# Designing a nanobody against Desulfovibrio AlpA

The target is the phage transcriptional regulator AlpA from Desulfovibrio, or possibly one domain of it: MTTHEIMAIPPAIPLEGFVRTKQVLQMFPIGRTTLWRKIRAGKFPKPRKLGPKTSVWDVAELRALKDSIMREDGNEQF

The starting nanobody, numbered sequentially along its chain: QVQLQESGGGLVQAGSSLRLACAATGSDFLITRMGWYRQAPGKQRGMVAIISLFGGPRYADSVKGRFTISRDNAKNTVYLQMNSLKPEDTATYYCHARMLIYYSGGPKFEDYWGQGTQVTVSS

The two are predicted to dock like this:
């Protein structure tokens, strides 16, 4: 119901520690289904399981991957 | 095997607008950069606009303020909105995608090109 809708701003991504799926998708805007397909294919860092329904990622690992992508984005050689 | 499907080219009058689209299909690879390059007869292929998975569009000086690149990451599709078209914008426009191949030895990047779509702007 629109009148009861709370503005849901995802938590800021911490500089260190762990993040959950929602924050991963905030960092890598690729869609939830795509994320899990990539993980199963070994094409994205796997989460750590803290419980049956709790998957977390080391944010430093994700930032290192993003930095690698951003560095390559500046490469104009083909 | 990634395939790039371009659409939206055509013949228009100067001052008109045109919207190009390029959809990437066929692979589980992560596409990290998409963009548009163009080549007019007798000239080298040059960058028109590029955009990262994370945003941050970049433009050639000749199109700044007239062209807008955008990207739908869920659809792996890049768009080029071309406004205030000029005869000098006449060219074959090529879609480009850069993708991350994440393997046991670390990340590797590969580039893919579309077949091109013709844009012709008459005076």
């Amino acid at each position: 119901m629109t009148t009861h809708e709370i503005m849901a701003i995802p938590p800021a991504i911490p500089l260190e520690g762990f993040v959950r799926t929602k924050q991963v998708l905030q960092m890598f805007p690729i869609g939830r289904t795509t994320l899990w397909r990539k993980i199963r294919a070994g094409k994205f860092p796997k989460p750590r399981k803290l419980g049956p329904k709790t998957s977390v990622w080391d944010v430093a690992e994700l930032r290192a991957l993003k930095d690698s992508i951003m560095r390559e984005d500046g490469n104009e050689q083909f | 095997q990634v395939q790039l499907q371009e659409s939206g080219g055509g013949l228009v009058q100067a001052g008109s607008s045109l919207r190009l689209a390029c959809a990437a299909t066929g692979s589980d690879f992560l596409i990290t950069r998409m963009g548009w390059y163009r080549q007019a007869p007798g000239k080298q292929r040059g960058m028109v606009a590029i955009i990262s998975l994370f945003g941050g569009p970049r433009y050639a000086d000749s199109v700044k303020g007239r062209f807008t690149i955008s990207r739908d990451n869920a659809k792996n599709t890049v768009y080029l909105q071309m406004n205030s078209l000029k005869p000098e914008d006449t060219a074959t426009y090529y879609c480009h995608a850069r993708m991350l191949i994440y393997y046991s030895g670390g990340p590797k990047f590969e580039d893919y090109w579309g077949q091109g779509t013709q844009v012709t702007v008459s005076s």

All structures and binding effects here are computed estimates that only experiments could confirm.

## CDR2 and the neighbouring loops

The first design makes the binder edits S52->N in CDR2 and F109->W in CDR3. Its parent, the starting nanobody, has no reliable pose, so the old contacts are unknown. This variant's predicted binding is on par with the parent's. N52 hydrogen-bonds to target D73 and W109 to target E72, but these bonds bring no clear advantage, and the parent stays.

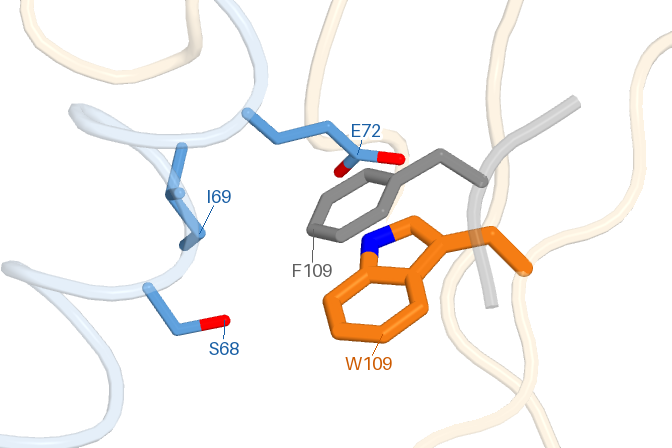
F109->W near target S68, I69 and E72, with the old side chain gray, the new one orange and target residues blue. Only one of the repeated predictions is pictured each time, with dashes for its possible hydrogen bonds; the text follows the consensus of the predictions, so the two can differ.

Next come F54->Y in CDR2 and F109->Y, each adding a hydroxyl to a ring with no known partners. Against the parent, the prediction is weaker binding. The variant has no dependable pose either, so contacts cannot explain the loss.

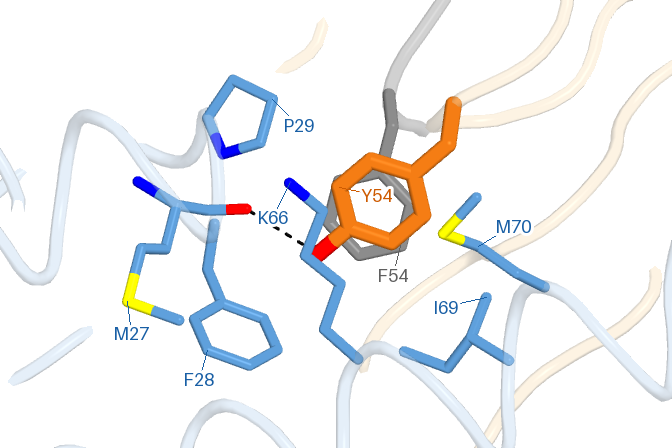
F54->Y near target F28, P29, I69 and M70.

L53->R puts a charge in CDR2, again alongside F109->Y and again without known old contacts. The pair is marked as probably a worse binder. Its placement is uncertain, and although both tyrosine 109 designs fall behind, neither isolates that edit.

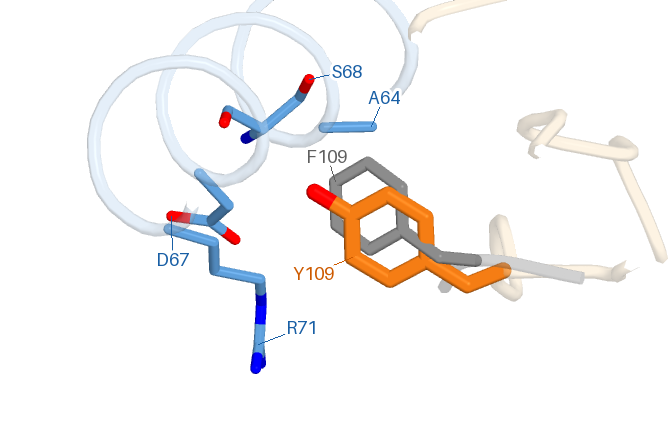
F109->Y near target D67, S68 and R71, with the old binder laid onto the new pose.

R33->Y removes a CDR1 charge while S52->Q lengthens a CDR2 side chain, both at sites of unknown contact. Binding is computed to be weaker than the parent's. No trustworthy pose shows why.

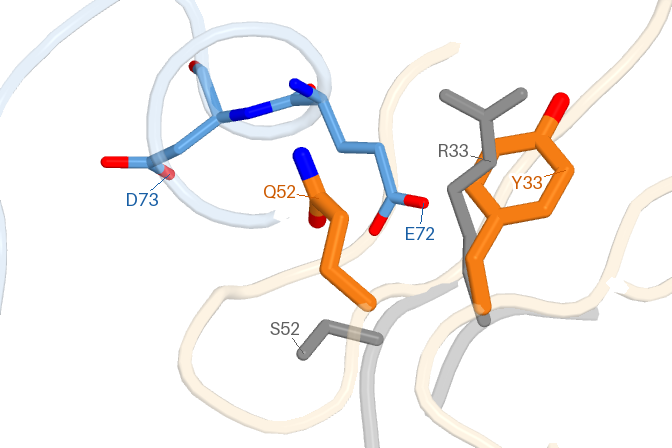
R33->Y and S52->Q near target E72 and D73, with the old binder laid onto the new pose.

F54->E swaps the unplaced CDR2 ring for an acid. Compared with the parent, predicted binding is weaker. The pose remains unresolved, but this single edit suggests that position 54 prefers a hydrophobic group to a negative charge.

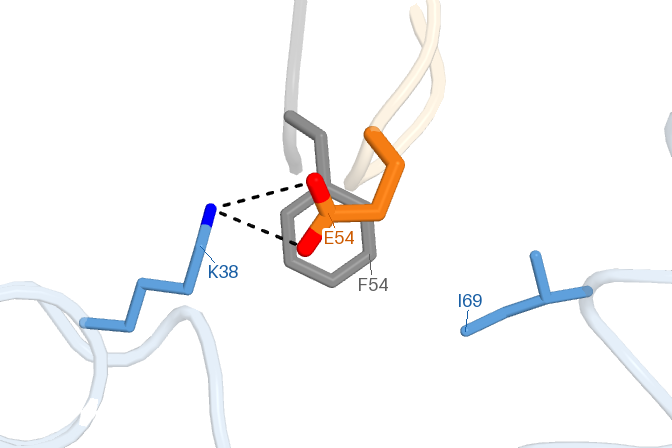
F54->E near target K38 and I69, with the old binder laid onto the new pose.

L53->S makes the neighbouring residue, also unplaced, small and polar. The prediction is for a probably poorer binder. Leucine's nonpolar bulk may matter, though there is no firm pose to check.

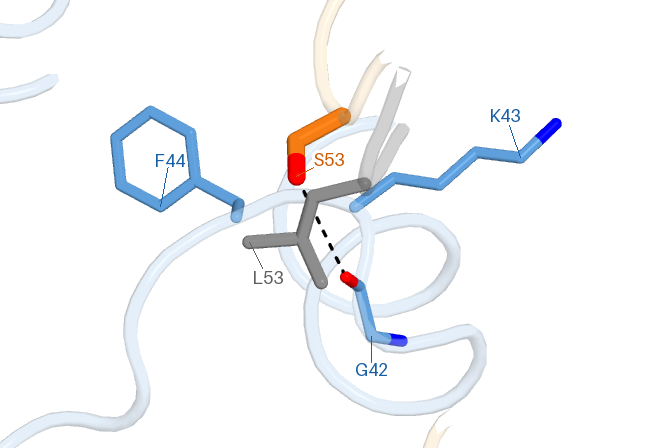
L53->S near target G42, K43 and F44, with the old binder laid onto the new pose.

L53->Y enlarges that residue, and Y102->F removes a CDR3 hydroxyl whose partners are likewise unknown. This variant's modelled binding is weaker than the parent's. Again no convincing pose explains it, and the starting nanobody remains the parent.

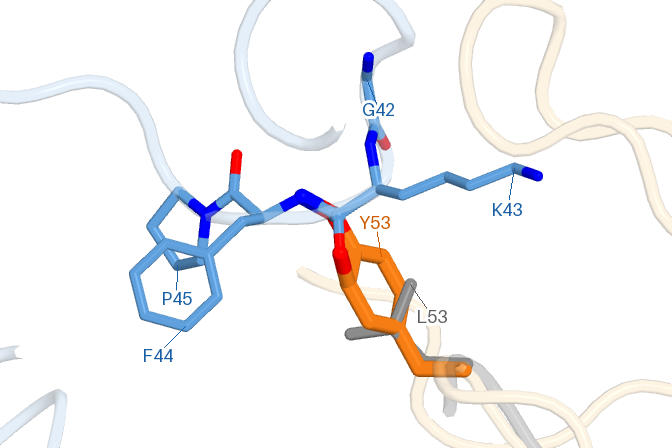
L53->Y near target K43, F44 and P45, with the old binder laid onto the new pose.

## The facing sides of CDR1 and CDR2

T32->I makes a CDR1 residue more hydrophobic, while S52->G strips away a CDR2 side chain; neither has established contacts. Against the parent, predicted binding is stronger, and both edits carry forward. In a now credible pose, I32 rests against target I69 and E72, while G52 just grazes target D73. Added nonpolar contact, extra room beside D73, or both could be responsible.

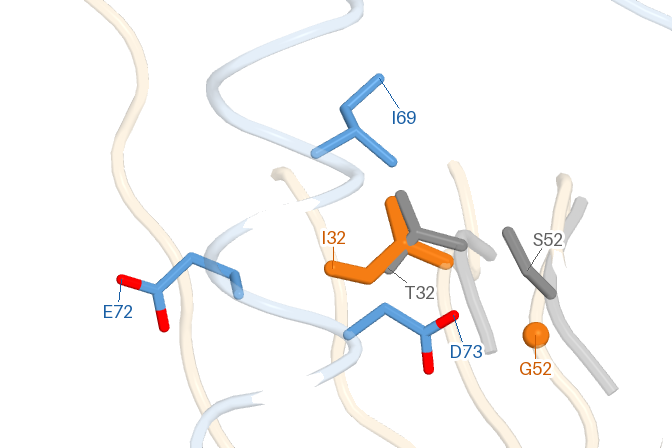
T32->I and S52->G near target I69, E72 and D73.

R33->N and R58->Y replace two binder arginines. R33 lies against target D73 and hydrogen-bonds to the backbone of D73 and N75, while CDR2's R58 forms a salt bridge with D73. The result is predicted to be a far worse binder. The pose becomes unreliable, plausibly because this acidic patch loses two positive partners at once.

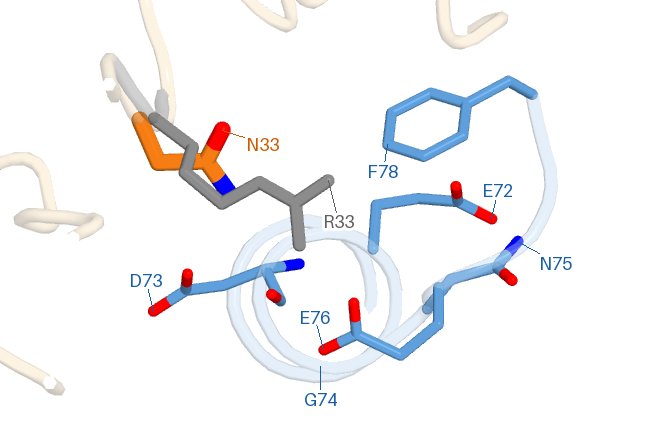
R33->N near target E72, D73 and N75, with the variant laid onto the earlier design's pose.

## Positions 101 and 55

I101->L reshapes a CDR3 residue whose backbone hydrogen-bonds to target K43. Its computed binding is on par with the parent's, so the edit is not kept. The bond survives, as one would expect of a backbone interaction, although binder P107 loses contact with target L65.

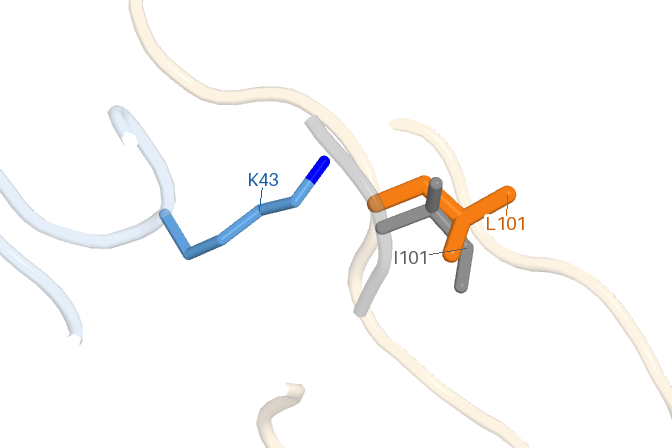
I101->L beside target K43.

G55->R adds a long, positive side chain where CDR2 only brushes target D73. Relative to the parent, predicted binding is far stronger, and this design becomes the parent. R55 lies along target M70 and D73, so its hydrocarbon stem probably supplies packing while its charge suits the acidic surroundings. CDR3 also shifts: binder L100 meets target L65 and Y102 meets target K43 and F44, while I101 loses its backbone bond and Y103 leaves target F44 and P45.

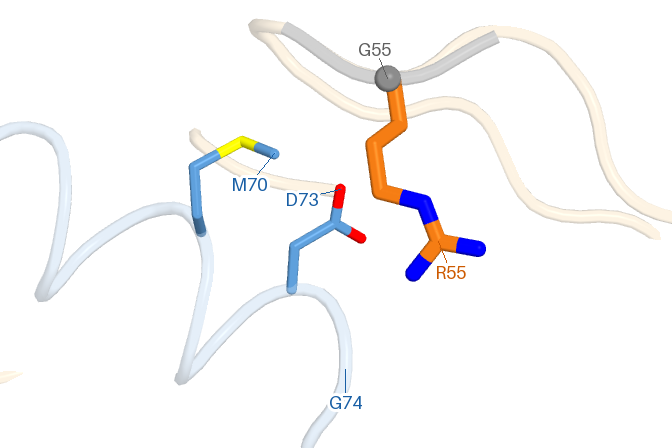
G55->R near target M70, D73 and G74.

## CDR1, position 54 and CDR3

The next design combines F29->D and F54->I. In CDR1, F29 makes a backbone hydrogen bond to target K38; F54 sits against target F28, P29, K66, I69 and M70. The pair is marked as probably a better binder, and both edits are kept. D29 forms a salt bridge with target K43, while the smaller I54 retains only K66, I69 and M70. Binder R55 also gains a salt bridge to target D73, and Y37 a hydrogen bond to target E76. The new polar contacts may outweigh the lost packing, but the edits cannot be credited separately.

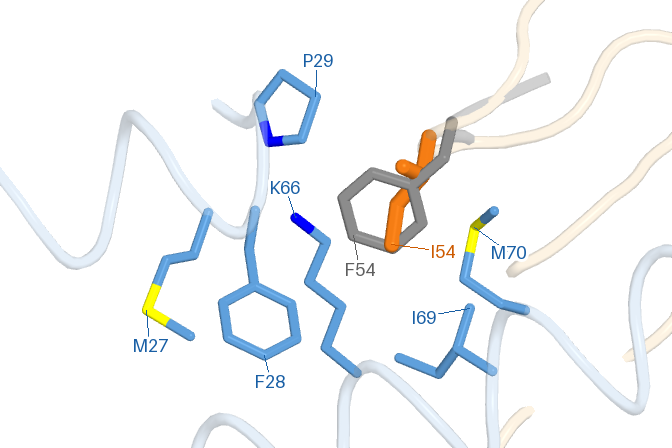
F54->I near target F28, P29, K66, I69 and M70.

D28->R and L30->F both alter CDR1. D28 forms salt bridges with target R37 and K38 and a backbone hydrogen bond to K38, while L30 lightly touches target I30 and K38. This variant's predicted binding is weaker than the parent's. F30 packs more closely and R28 keeps the backbone bond, but both salt bridges vanish. Placing a positive charge beside two others is the likeliest cost.

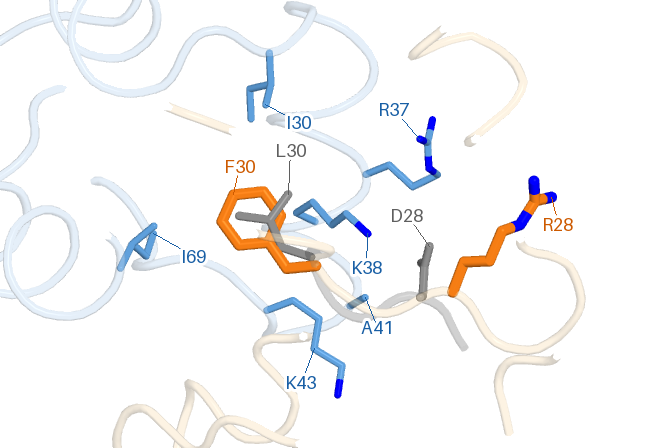
D28->R and L30->F near target I30, R37 and K38.

I54->F restores the CDR2 ring, together with P107->I in CDR3. I54 contacts target K66, I69 and M70, and P107 rests on target L65. Against the parent, modelled binding is stronger, and both edits carry forward. F54 again reaches target F28 and P29, and binder L53 regains P29, whereas I107 only skims target L65 and S68. Fuller hydrophobic coverage may offset the loss of binder D28's salt bridge to K38 and of bonds to target E76. Position 54 has now changed in both directions within favoured pairs, so the ring's own contribution remains uncertain.

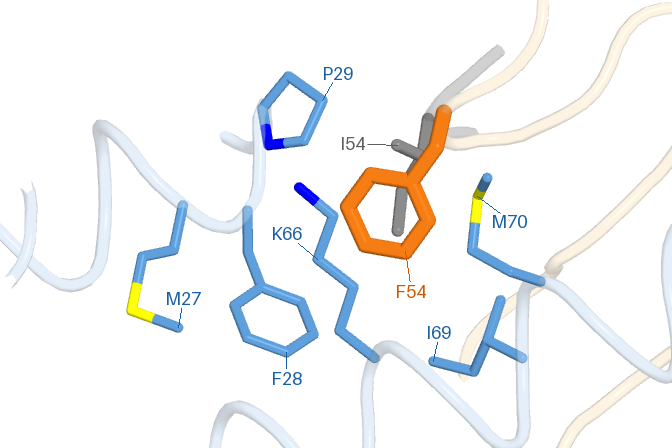
I54->F near target F28, P29, K66, I69 and M70.

I32->N and R58->N introduce two small amides. I32 packs against target I69 and E72, and R58 pairs with target D73. The prediction is for a much worse binder. No reliable pose remains, perhaps because a nonpolar contact and a salt bridge disappear together. Both designs that replace R58 fall sharply, though each carries another edit.

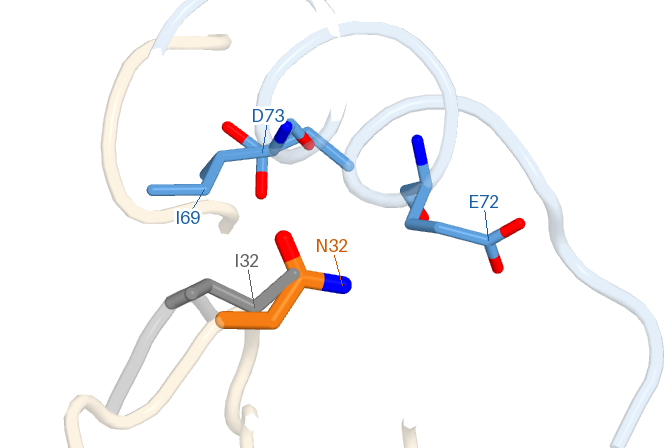
I32->N near target I69, E72 and D73.

L30->A and Y102->S shrink two binder side chains: L30 leans on target K38, and Y102 on target K43 and F44. Binding is computed to be weaker than the parent's. A30 makes only glancing contact with target K38 and K43, and S102 with target G42. Binder D28 also loses its hold on target R37, K38 and A41, although D29 picks up R37. The smaller residues probably leave this surface poorly filled.

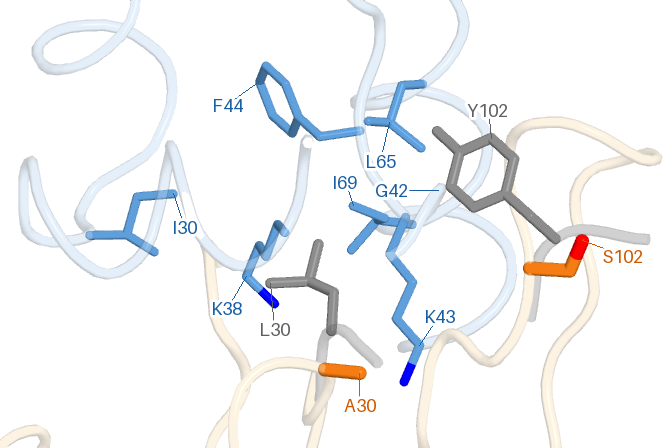
Y102->S and L30->A near target K38, G42, K43 and F44.

## CDR2 at position 55

R55->D reverses the charge of the binder residue lying along target M70 and D73. Compared with the parent, predicted binding is far weaker. D55 loses that packing and puts its negative charge close to D73, and a new salt bridge from binder R33 to D73 does not compensate. Repulsion and lost reach are the likely causes, consistent with arginine also outperforming glycine here.

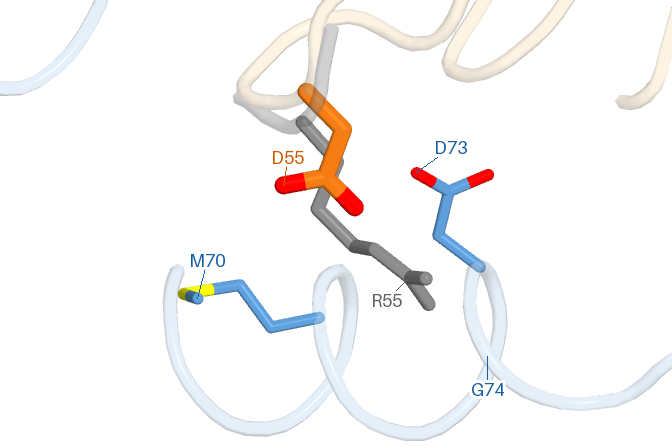
R55->D near target M70, D73 and G74.

## What the target wants

The best design is the one produced by I54->F and P107->I. It has a confidently modelled interface and is predicted to bind far better than the start, from which it differs by F29->D, T32->I, S52->G, G55->R and P107->I.

Its sequence: QVQLQESGGGLVQAGSSLRLACAATGSDDLIIRMGWYRQAPGKQRGMVAIIGLFRGPRYADSVKGRFTISRDNAKNTVYLQMNSLKPEDTATYYCHARMLIYYSGGIKFEDYWGQGTQVTVSS

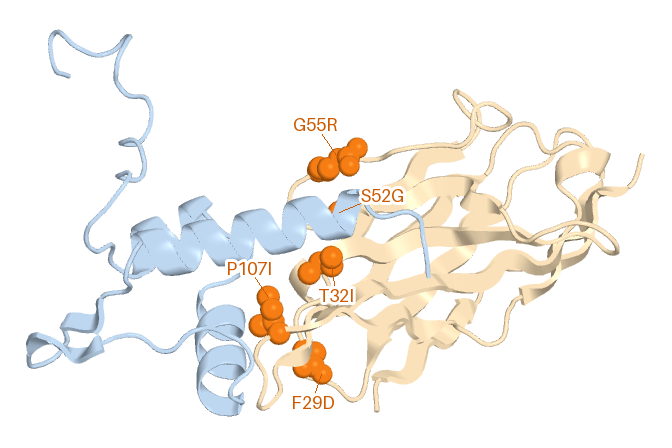
The whole final complex, with the target pale blue, the binder pale orange and side chains that differ from the start as orange spheres.

The predictions favour long, positive side chains around target E72 and D73. Binder R55 has the clearest support, from single edits, and works alongside R33, R58 and R98, which forms a salt bridge with E72. Across the site, the basic target residues R37 and K43 pair with binder acids D28 and D29.

Hydrophobic side chains are favoured between these charged patches. Binder I32 and F109 cover target I69, L53 meets P29, and F54 spans F28, P29, I69 and M70, where isoleucine also appears workable. At the edges, binder L30 covers target K38, Y102 covers K43 and F44, and Y37, H96, D111 and W113 surround target F78.

The predictions argue against an acid at binder position 54 or 55 and against serine at 53. With less certainty, because the evidence comes from paired edits, they also discourage a positive charge at 28, a polar residue at 32, removing the arginines at 33 and 58, and shrinking 30 and 102.